Mutating a nanobody against a Polaromonas DUF2958 protein

The target was a DUF2958 domain-containing protein from an unclassified Polaromonas, possibly a single domain of it.

Target sequence: MFGFTASCVGRGWSEDRSRPSQDVREKDSMKLHDEIKKRCEQYPLHSQQNVADPMLCAKLFFPLGSGAWYVAEYNPITFEAFGYVSGMDVDEWGYFSVAELLEVKVAGVFSIEVSLHFSSRPASELGILR

Starting nanobody, numbered sequentially along the chain: QVQLQESGGGLVQAGGSLRLSCAASRSNFVIYAMNWYRQPPGMQRELVATIKEDDITYYADSVKGRFTISRDRARNTVYLQMNSLKPEDTGVYYCNALAESIETGRDYHYWGQGTQVTVSS

Backbone model:
């Protein structure tokens, strides 16, 4: 399941019936969570609070819009992340819930996705200063 | 850099069809989604259709069942097949790419110059 993206049948999804069921969407969310957990294994919450240029270990994005969530620190038990949110009304550092992001559905089938191409890098490479 | 060039617009009578094309070229970017937007006269630009990298699609309610977005990966081209056209479909149609810079990891929306579609009654 490399390159996994959000998928599935939903209320606003009438033209393509090849999408997986709601049960498969739940497993897809667990796979996305496992990917974030693996990428951010070295960076638990608060682990970079004294780091001037923290490493960003994962990126989430919404494919029907412009929102991106760059993860610097992650707690895989509580699903809380600290990182940088961009492409919304305000670009800013802050805490966000990965669990809440993975629950987002638009048109019943579009979800927040994990960028599989994003490699770990310092925030300064994105032009982000703390 | 992502560069997008639209083609296929024109004048068509209501009930007719048009096929728009968007040729894409890219260097050092990953494209997550290709979009078609339109801007009706005197109105704001609105999303019409999306095709994601995994070929999952989205359509605005106003075009569902009439428009189909598709992709030819070998030609690096996205199409919008527009059937049963209505005067309300008149506007400038823009191709758009949501892309991640490989170098920085930031996302950008890249836009074509647009192609005019005019549907006469």
């Amino acid at each position: 399941m490399f390159g996994f993206t959000a998928s599935c049948v939903g209320r606003g999804w009438s033209e393509d019936r090849s999408r997986p069921s709601q049960d498969v969407r739940e497993k897809d969310s667990m796979k996305l969570h496992d990917e974030i957990k693996k990428r951010c294994e070295q960076y638990p919450l608060h682990s970079q609070q004294n780091v001037a240029d923290p490493m960003l270990c994962a990126k989430l994005f919404f494919p029907l819009g412009s929102g991106a969530w760059y993860v610097a620190e992650y707690n895989p038990i509580t699903f809380e992340a600290f990182g940088y949110v961009s492409g919304m009304d305000v670009d800013e550092w802050g805490y966000f819930s990965v669990a809440e992001l993975l629950e987002v559905k638009v048109a019943g089938v579009f979800s927040i996705e994990v960028s599989l191409h994003f490699s770990s890098r310092p925030a300064s490479e994105l032009g982000i200063l703390r | 850099q992502v560069q997008l060039q639209e083609s296929g617009g024109g004048l068509v009578q209501a009930g007719g069809s048009l096929r728009l094309s968007c040729a894409a070229s890219r260097s050092n970017f990953v494209i997550y989604a290709m979009n078609w937007y339109r801007q009706p006269p005197g109105m704001q630009r609105e999303l019409v259709a999306t095709i994601k990298e995994d070929d999952i699609t989205y359509y605005a309610d106003s075009v569902k069942g009439r428009f189909t977005i598709s992709r030819d990966r070998a030609r690096n081209t996205v199409y919008l097949q527009m059937n049963s056209l209505k005067p309300e479909d008149t506007g400038v149609y823009y191709c758009n790419a949501l892309a991640e810079s490989i170098e920085t990891g930031r996302d950008y929306h890249y836009w074509g110059q647009g192609t005019q579609v005019t549907v006469s009654s």

All structures and binding effects described here come from prediction, not from experiment.

The first design combined Ile56Asn in CDR2 with Gly105Asn in CDR3 and was predicted to bind far worse than the starting nanobody, the initial reference. Ile56 had rested against the target's Phe110, while the Gly105 backbone hydrogen-bonded to the target's Lys59 and Tyr70. The variant could not be placed reliably, and neither mutation could be singled out.

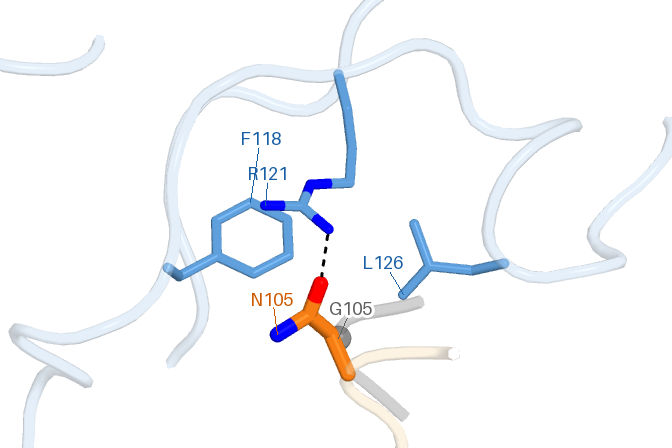
Gly105Asn near target Phe118, Arg121 and Leu126, with the old side chain gray, the new one orange and target residues blue. In every panel, a dashed line is a polar contact in that particular model; the discussion ignores those that don't recur across predictions.

With Ile56Thr alone, predicted binding was essentially unchanged. The smaller threonine lost touch with target Phe110, but the nanobody's Thr50 moved its contact from Leu64 to that ring, perhaps compensating. The reference kept isoleucine.

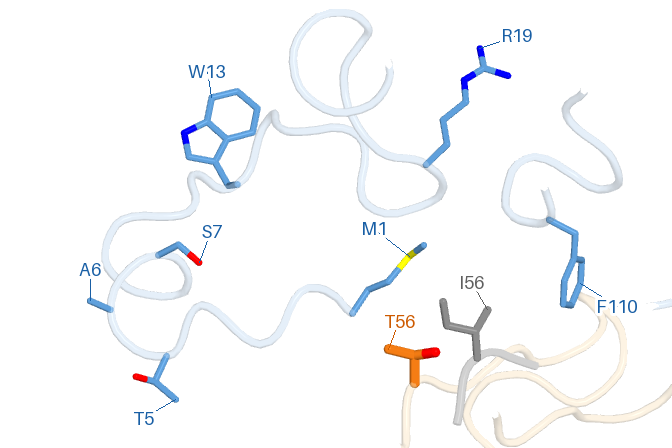
Ile56Thr with nearby target residues, including Trp13, Arg19 and Phe110.

Arg106Val, in CDR3, was predicted to destabilize the complex. Arginine had both lain against Leu126, in a target helix, and hydrogen-bonded to its backbone. Valine kept only the packing, and the pose shifted, suggesting that a long side chain with a donor at its tip mattered here.

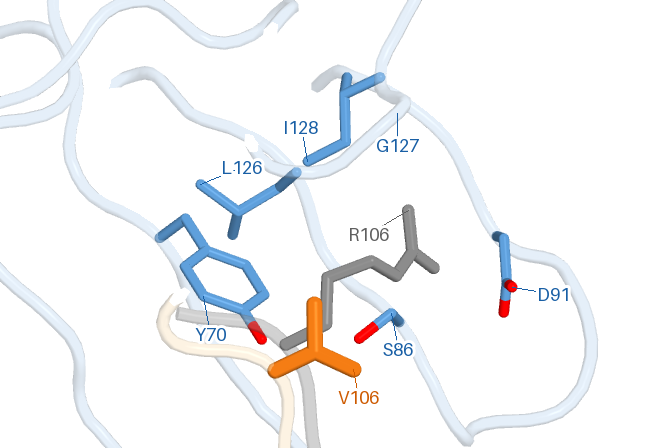
Arg106Val beside target Tyr70, Asp91, Leu126 and Ile128.

Next door, Asp107Arg sharply reduced predicted binding. Aspartate had formed a salt bridge with Lys59, on a target strand. No dependable pose emerged for the variant, but a bulky positive residue facing a lysine would plausibly be repelled.

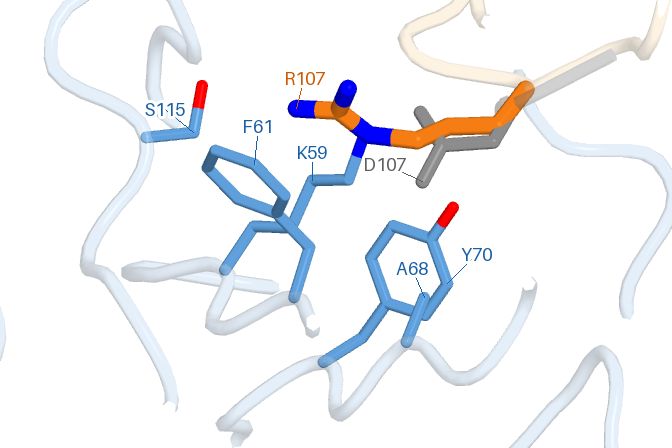
Asp107Arg, laid onto the earlier design's pose, near target Lys59, Phe61 and Tyr70.

Leu98Gln, also in CDR3, left predicted binding about the same. Leucine had packed against Pro63 in a target loop, whereas glutamine hydrogen-bonded to the backbone of Pro63 and Gly65. The trade of nonpolar for polar contact seemed roughly even, and leucine stayed.

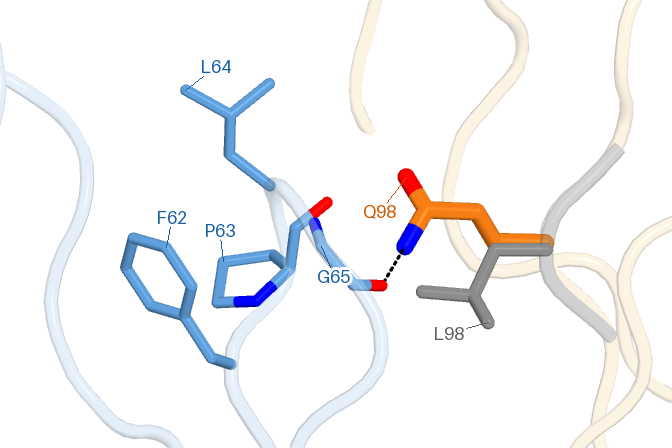
Leu98Gln along the target loop from Phe62 to Gly65.

The design carrying Thr104Tyr was predicted to bind much worse. This CDR3 threonine had only grazed the target's Arg121, Glu125 and Leu126, so its contacts explained little, and the variant's pose was uncertain. A large ring may not have fitted that turn of the loop.

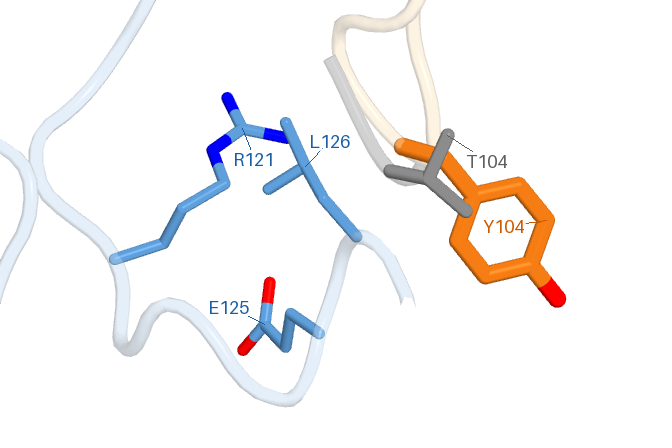
Thr104Tyr near target Arg121, Glu125 and Leu126.

Tyr32His in CDR1, together with Asp107Asn, was predicted to stabilize the complex, and this design became the reference. Histidine kept tyrosine's packing against target Phe61 but lost its hydrogen bond to Ser115. Asparagine replaced the salt bridge to target Lys59 with a hydrogen bond, so a negative charge was apparently dispensable there. The pose shifted, bringing the framework's Leu47 onto target Leu64 and the nanobody's Thr50 and Tyr58 onto Phe110 and Val109, respectively. The credit could not be divided between the mutations.

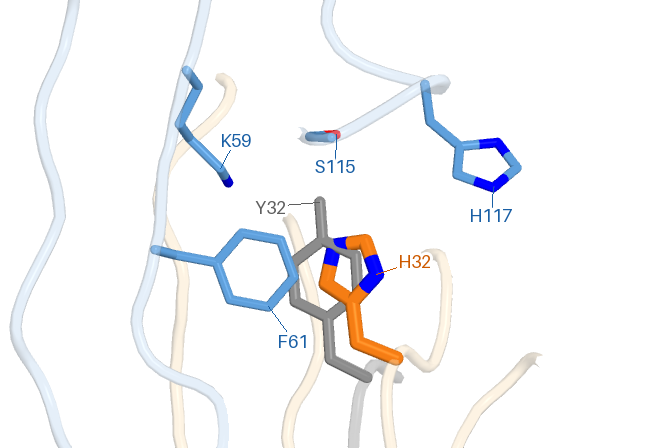
Tyr32His among target Lys59, Phe61, Ser115 and His117.

Against this new reference, Arg106Thr greatly reduced predicted binding. Arginine's packing and hydrogen bond at target Leu126 gave way to glancing contacts with Lys59, Tyr70 and Leu126. Threonine can donate a hydrogen bond, but like valine it was probably too short to reach that backbone.

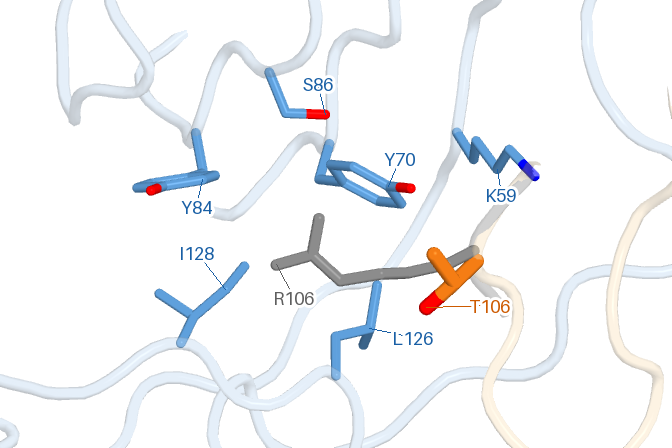
Arg106Thr near target Lys59, Tyr70, Tyr84 and Leu126.

Glu100Ser, in CDR3, was predicted to destabilize the complex severely. Glutamate had packed against target Lys59, formed a salt bridge with it and hydrogen-bonded to Ser115. Serine has neither that charge nor that reach, which may explain why no convincing pose was found.

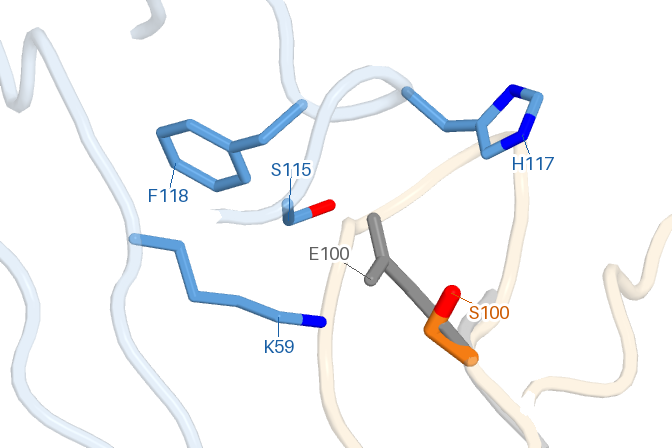
Glu100Ser facing target Lys59, Ser115, His117 and Phe118.

Predicted binding improved with His109Asn, near the end of CDR3, and the mutation was carried forward. Both residues hydrogen-bonded to the backbone of target Gly65, and the only new contact lay elsewhere, between the nanobody's Tyr58 and the target's Trp13. The contacts did not clearly explain the gain, though the smaller amide may have fitted the loop more easily.

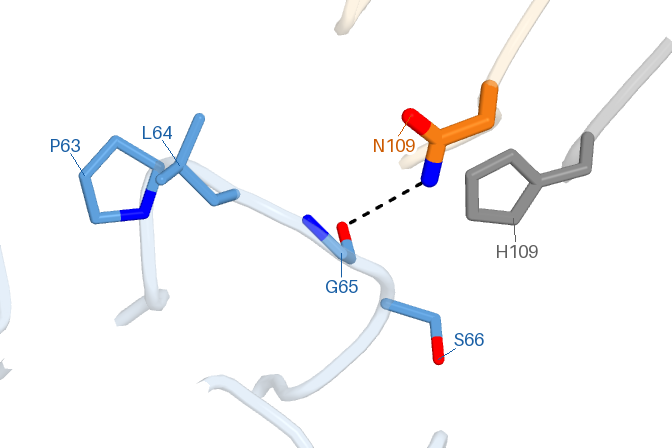
His109Asn beside target Pro63, Leu64, Gly65 and Ser66.

Leu98Tyr was predicted to bind worse than the updated reference. Tyrosine retained leucine's contacts with target Phe61 and Pro63, reached Gly65 and hydrogen-bonded to the Phe62 backbone. However, the nanobody's Leu47 lost Trp13 and Phe110, and its Tyr58 lost Trp13. The ring may have won local contacts at the expense of the wider fit.

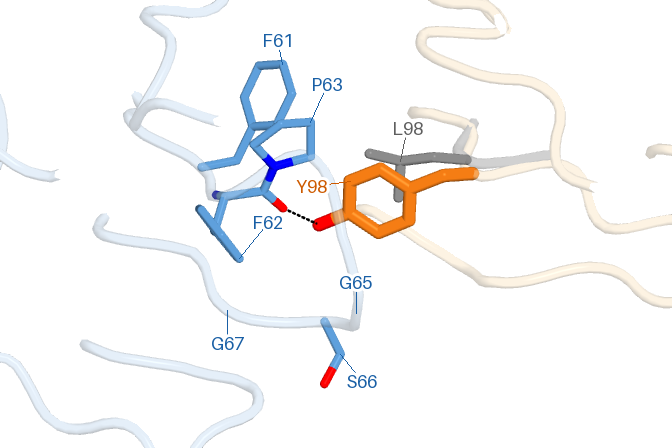
Leu98Tyr near target Phe61, Phe62, Pro63 and Gly65.

Ala33Val, in CDR1, was predicted to stabilize the complex and joined the reference. Alanine had scarcely reached target Pro63, while valine packed against it, probably filling a small nonpolar gap. The nanobody's Leu47 and Tyr58 lost their contacts with Trp13, which suggested that this target residue was not essential.

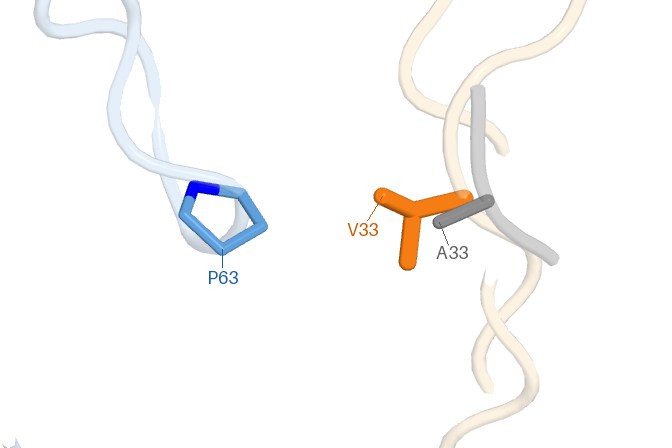
Ala33Val next to target Pro63.

Gly105Tyr brought a large drop in predicted binding. Tyrosine kept glycine's backbone hydrogen bond to target Lys59, added bonds to Tyr70 and Arg121, and packed against Phe118, Arg121 and Leu126. But the pose shifted, and the nanobody's Val30, His32 and Leu47 came away from His117, Phe61 and Leu64, respectively. Making room for the ring seemed to dislodge the rest of the interface.

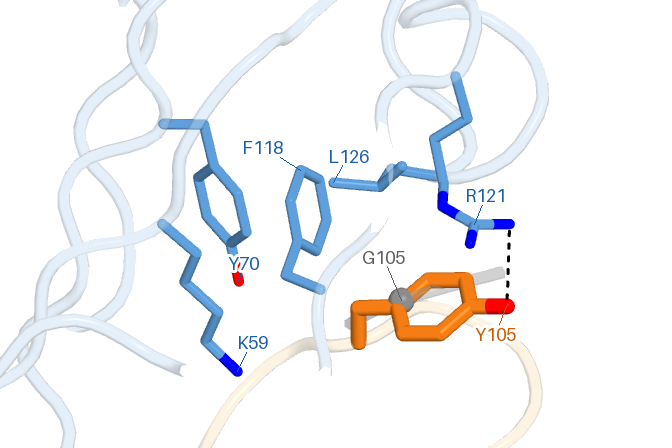
Gly105Tyr among target Lys59, Tyr70, Phe118, Arg121 and Leu126.

The design pairing Gly105Ala with Asn107Gln was predicted to bind worse. Alanine packed against target Phe118 and Arg121, and its backbone bonded to Tyr70 instead of Lys59. Glutamine held on to Lys59 while extending to Ala68 and the backbone of Ser66 and Gly67. The pose moved, and the nanobody's Thr104 lost a backbone hydrogen bond to Arg121. Either mutation could have been responsible, although the result fitted a preference for glycine at 105.

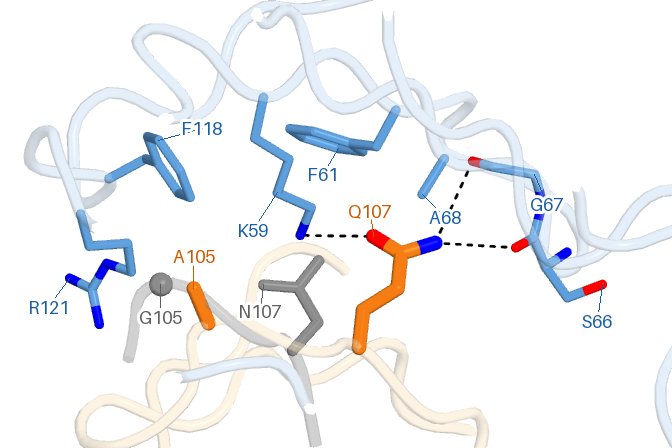
Asn107Gln and Gly105Ala with target Lys59, Ser66, Gly67, Phe118 and Arg121.

Ile102Gln, in CDR3, made no real difference to predicted binding and was not kept. Isoleucine had bonded to target Arg121 through its backbone, whereas glutamine only brushed that residue, and the nanobody's Glu100 gained contact with His117. The side chain at 102 probably contributed little.

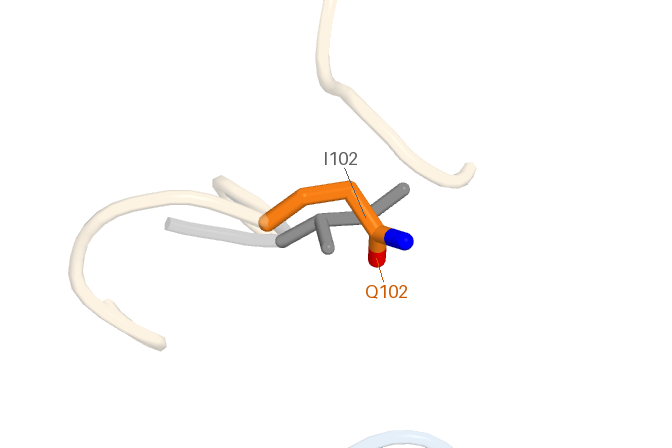
Ile102Gln, with no target residue close enough to be drawn.

Leu98Trp reduced predicted binding. Tryptophan left leucine's partners, target Phe61 and Pro63, for Leu64, Gly65 and Ser66. Meanwhile the nanobody's Val33 lost Pro63, Leu47 lost Leu64 and Thr50 lost Phe110. Since glutamine had been tolerated here and tyrosine had not, bulk seemed the likelier problem than polarity.

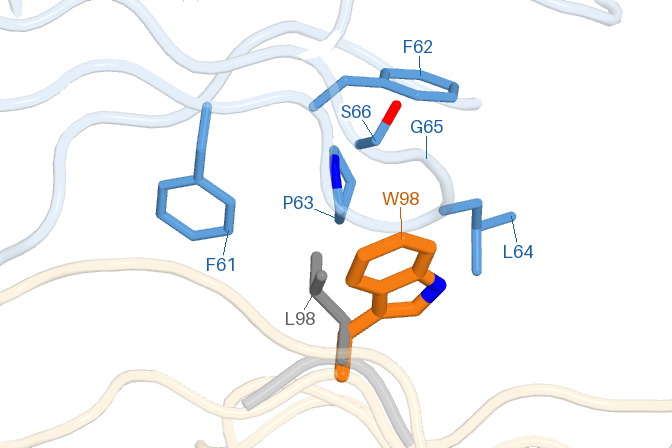
Leu98Trp along target residues Phe61 to Ser66.

Glu100Asp combined with Thr104Leu was predicted to destabilize the complex greatly. Aspartate preserved the salt bridge to target Lys59 and the hydrogen bond to Ser115, but lost glutamate's packing on Lys59 and its bond to the Phe118 backbone. Leucine lost threonine's backbone bond to Arg121 and made only faint contact nearby. Shortening one residue and enlarging the other may both have hurt, but their effects were not separated.

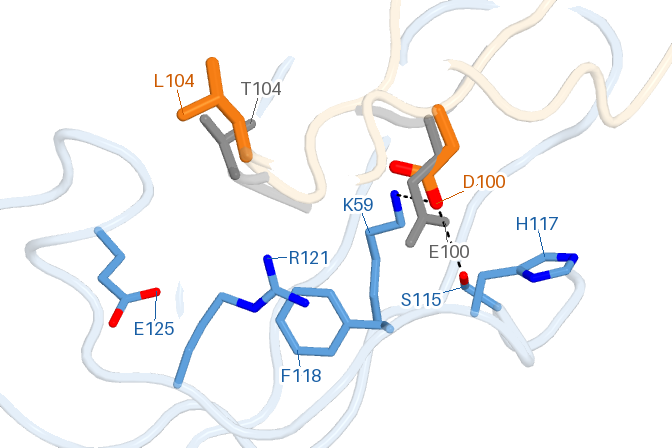
Glu100Asp and Thr104Leu near target Lys59, Ser115, Phe118, Arg121 and Glu125.

The best design overall carried Tyr32His, Ala33Val, Asp107Asn and His109Asn. It was predicted to bind far better than the starting nanobody, with a confidently modelled interface.

Final sequence: QVQLQESGGGLVQAGGSLRLSCAASRSNFVIHVMNWYRQPPGMQRELVATIKEDDITYYADSVKGRFTISRDRARNTVYLQMNSLKPEDTGVYYCNALAESIETGRNYNYWGQGTQVTVSS

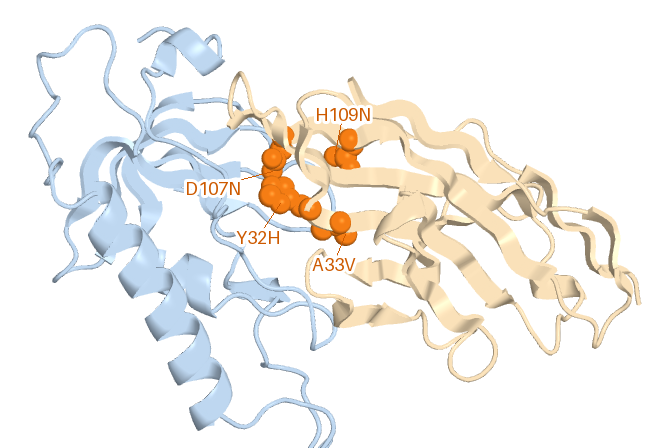
The whole final complex, with the target pale blue, the nanobody pale orange and side chains that differ from the start as orange spheres.

For this target, the predictions favor a CDR3 anchored around the target's Lys59. The nanobody's Glu100 supplies a long acidic side chain, and a small neutral amide at 107 suits the same lysine. The backbone of nanobody residues 102 to 104 bonds to target Arg121, with threonine preferred at 104 and glycine at 105, while Arg106 provides the reach to the target's Leu126 backbone.

Around the target's Phe61 to Gly65, the predictions favor modest side chains on the nanobody: histidine at 32 (tested only alongside Asn107), valine at 33, leucine or glutamine at 98 and asparagine at 109. The nanobody's Leu47, Thr50 and Tyr58 cover target Phe110, its Lys52 pairs with Glu113, and its Val30 and Glu53 meet His117, though none of these was mutated. Nanobody positions 56 and 102 each tolerated a polar replacement. The changes to avoid are aromatic rings at 98, 104 and 105, short side chains at 100 and 106, and a positive charge at 107. Extra local contacts were no guarantee of better predicted binding when the rest of the nanobody lost its fit.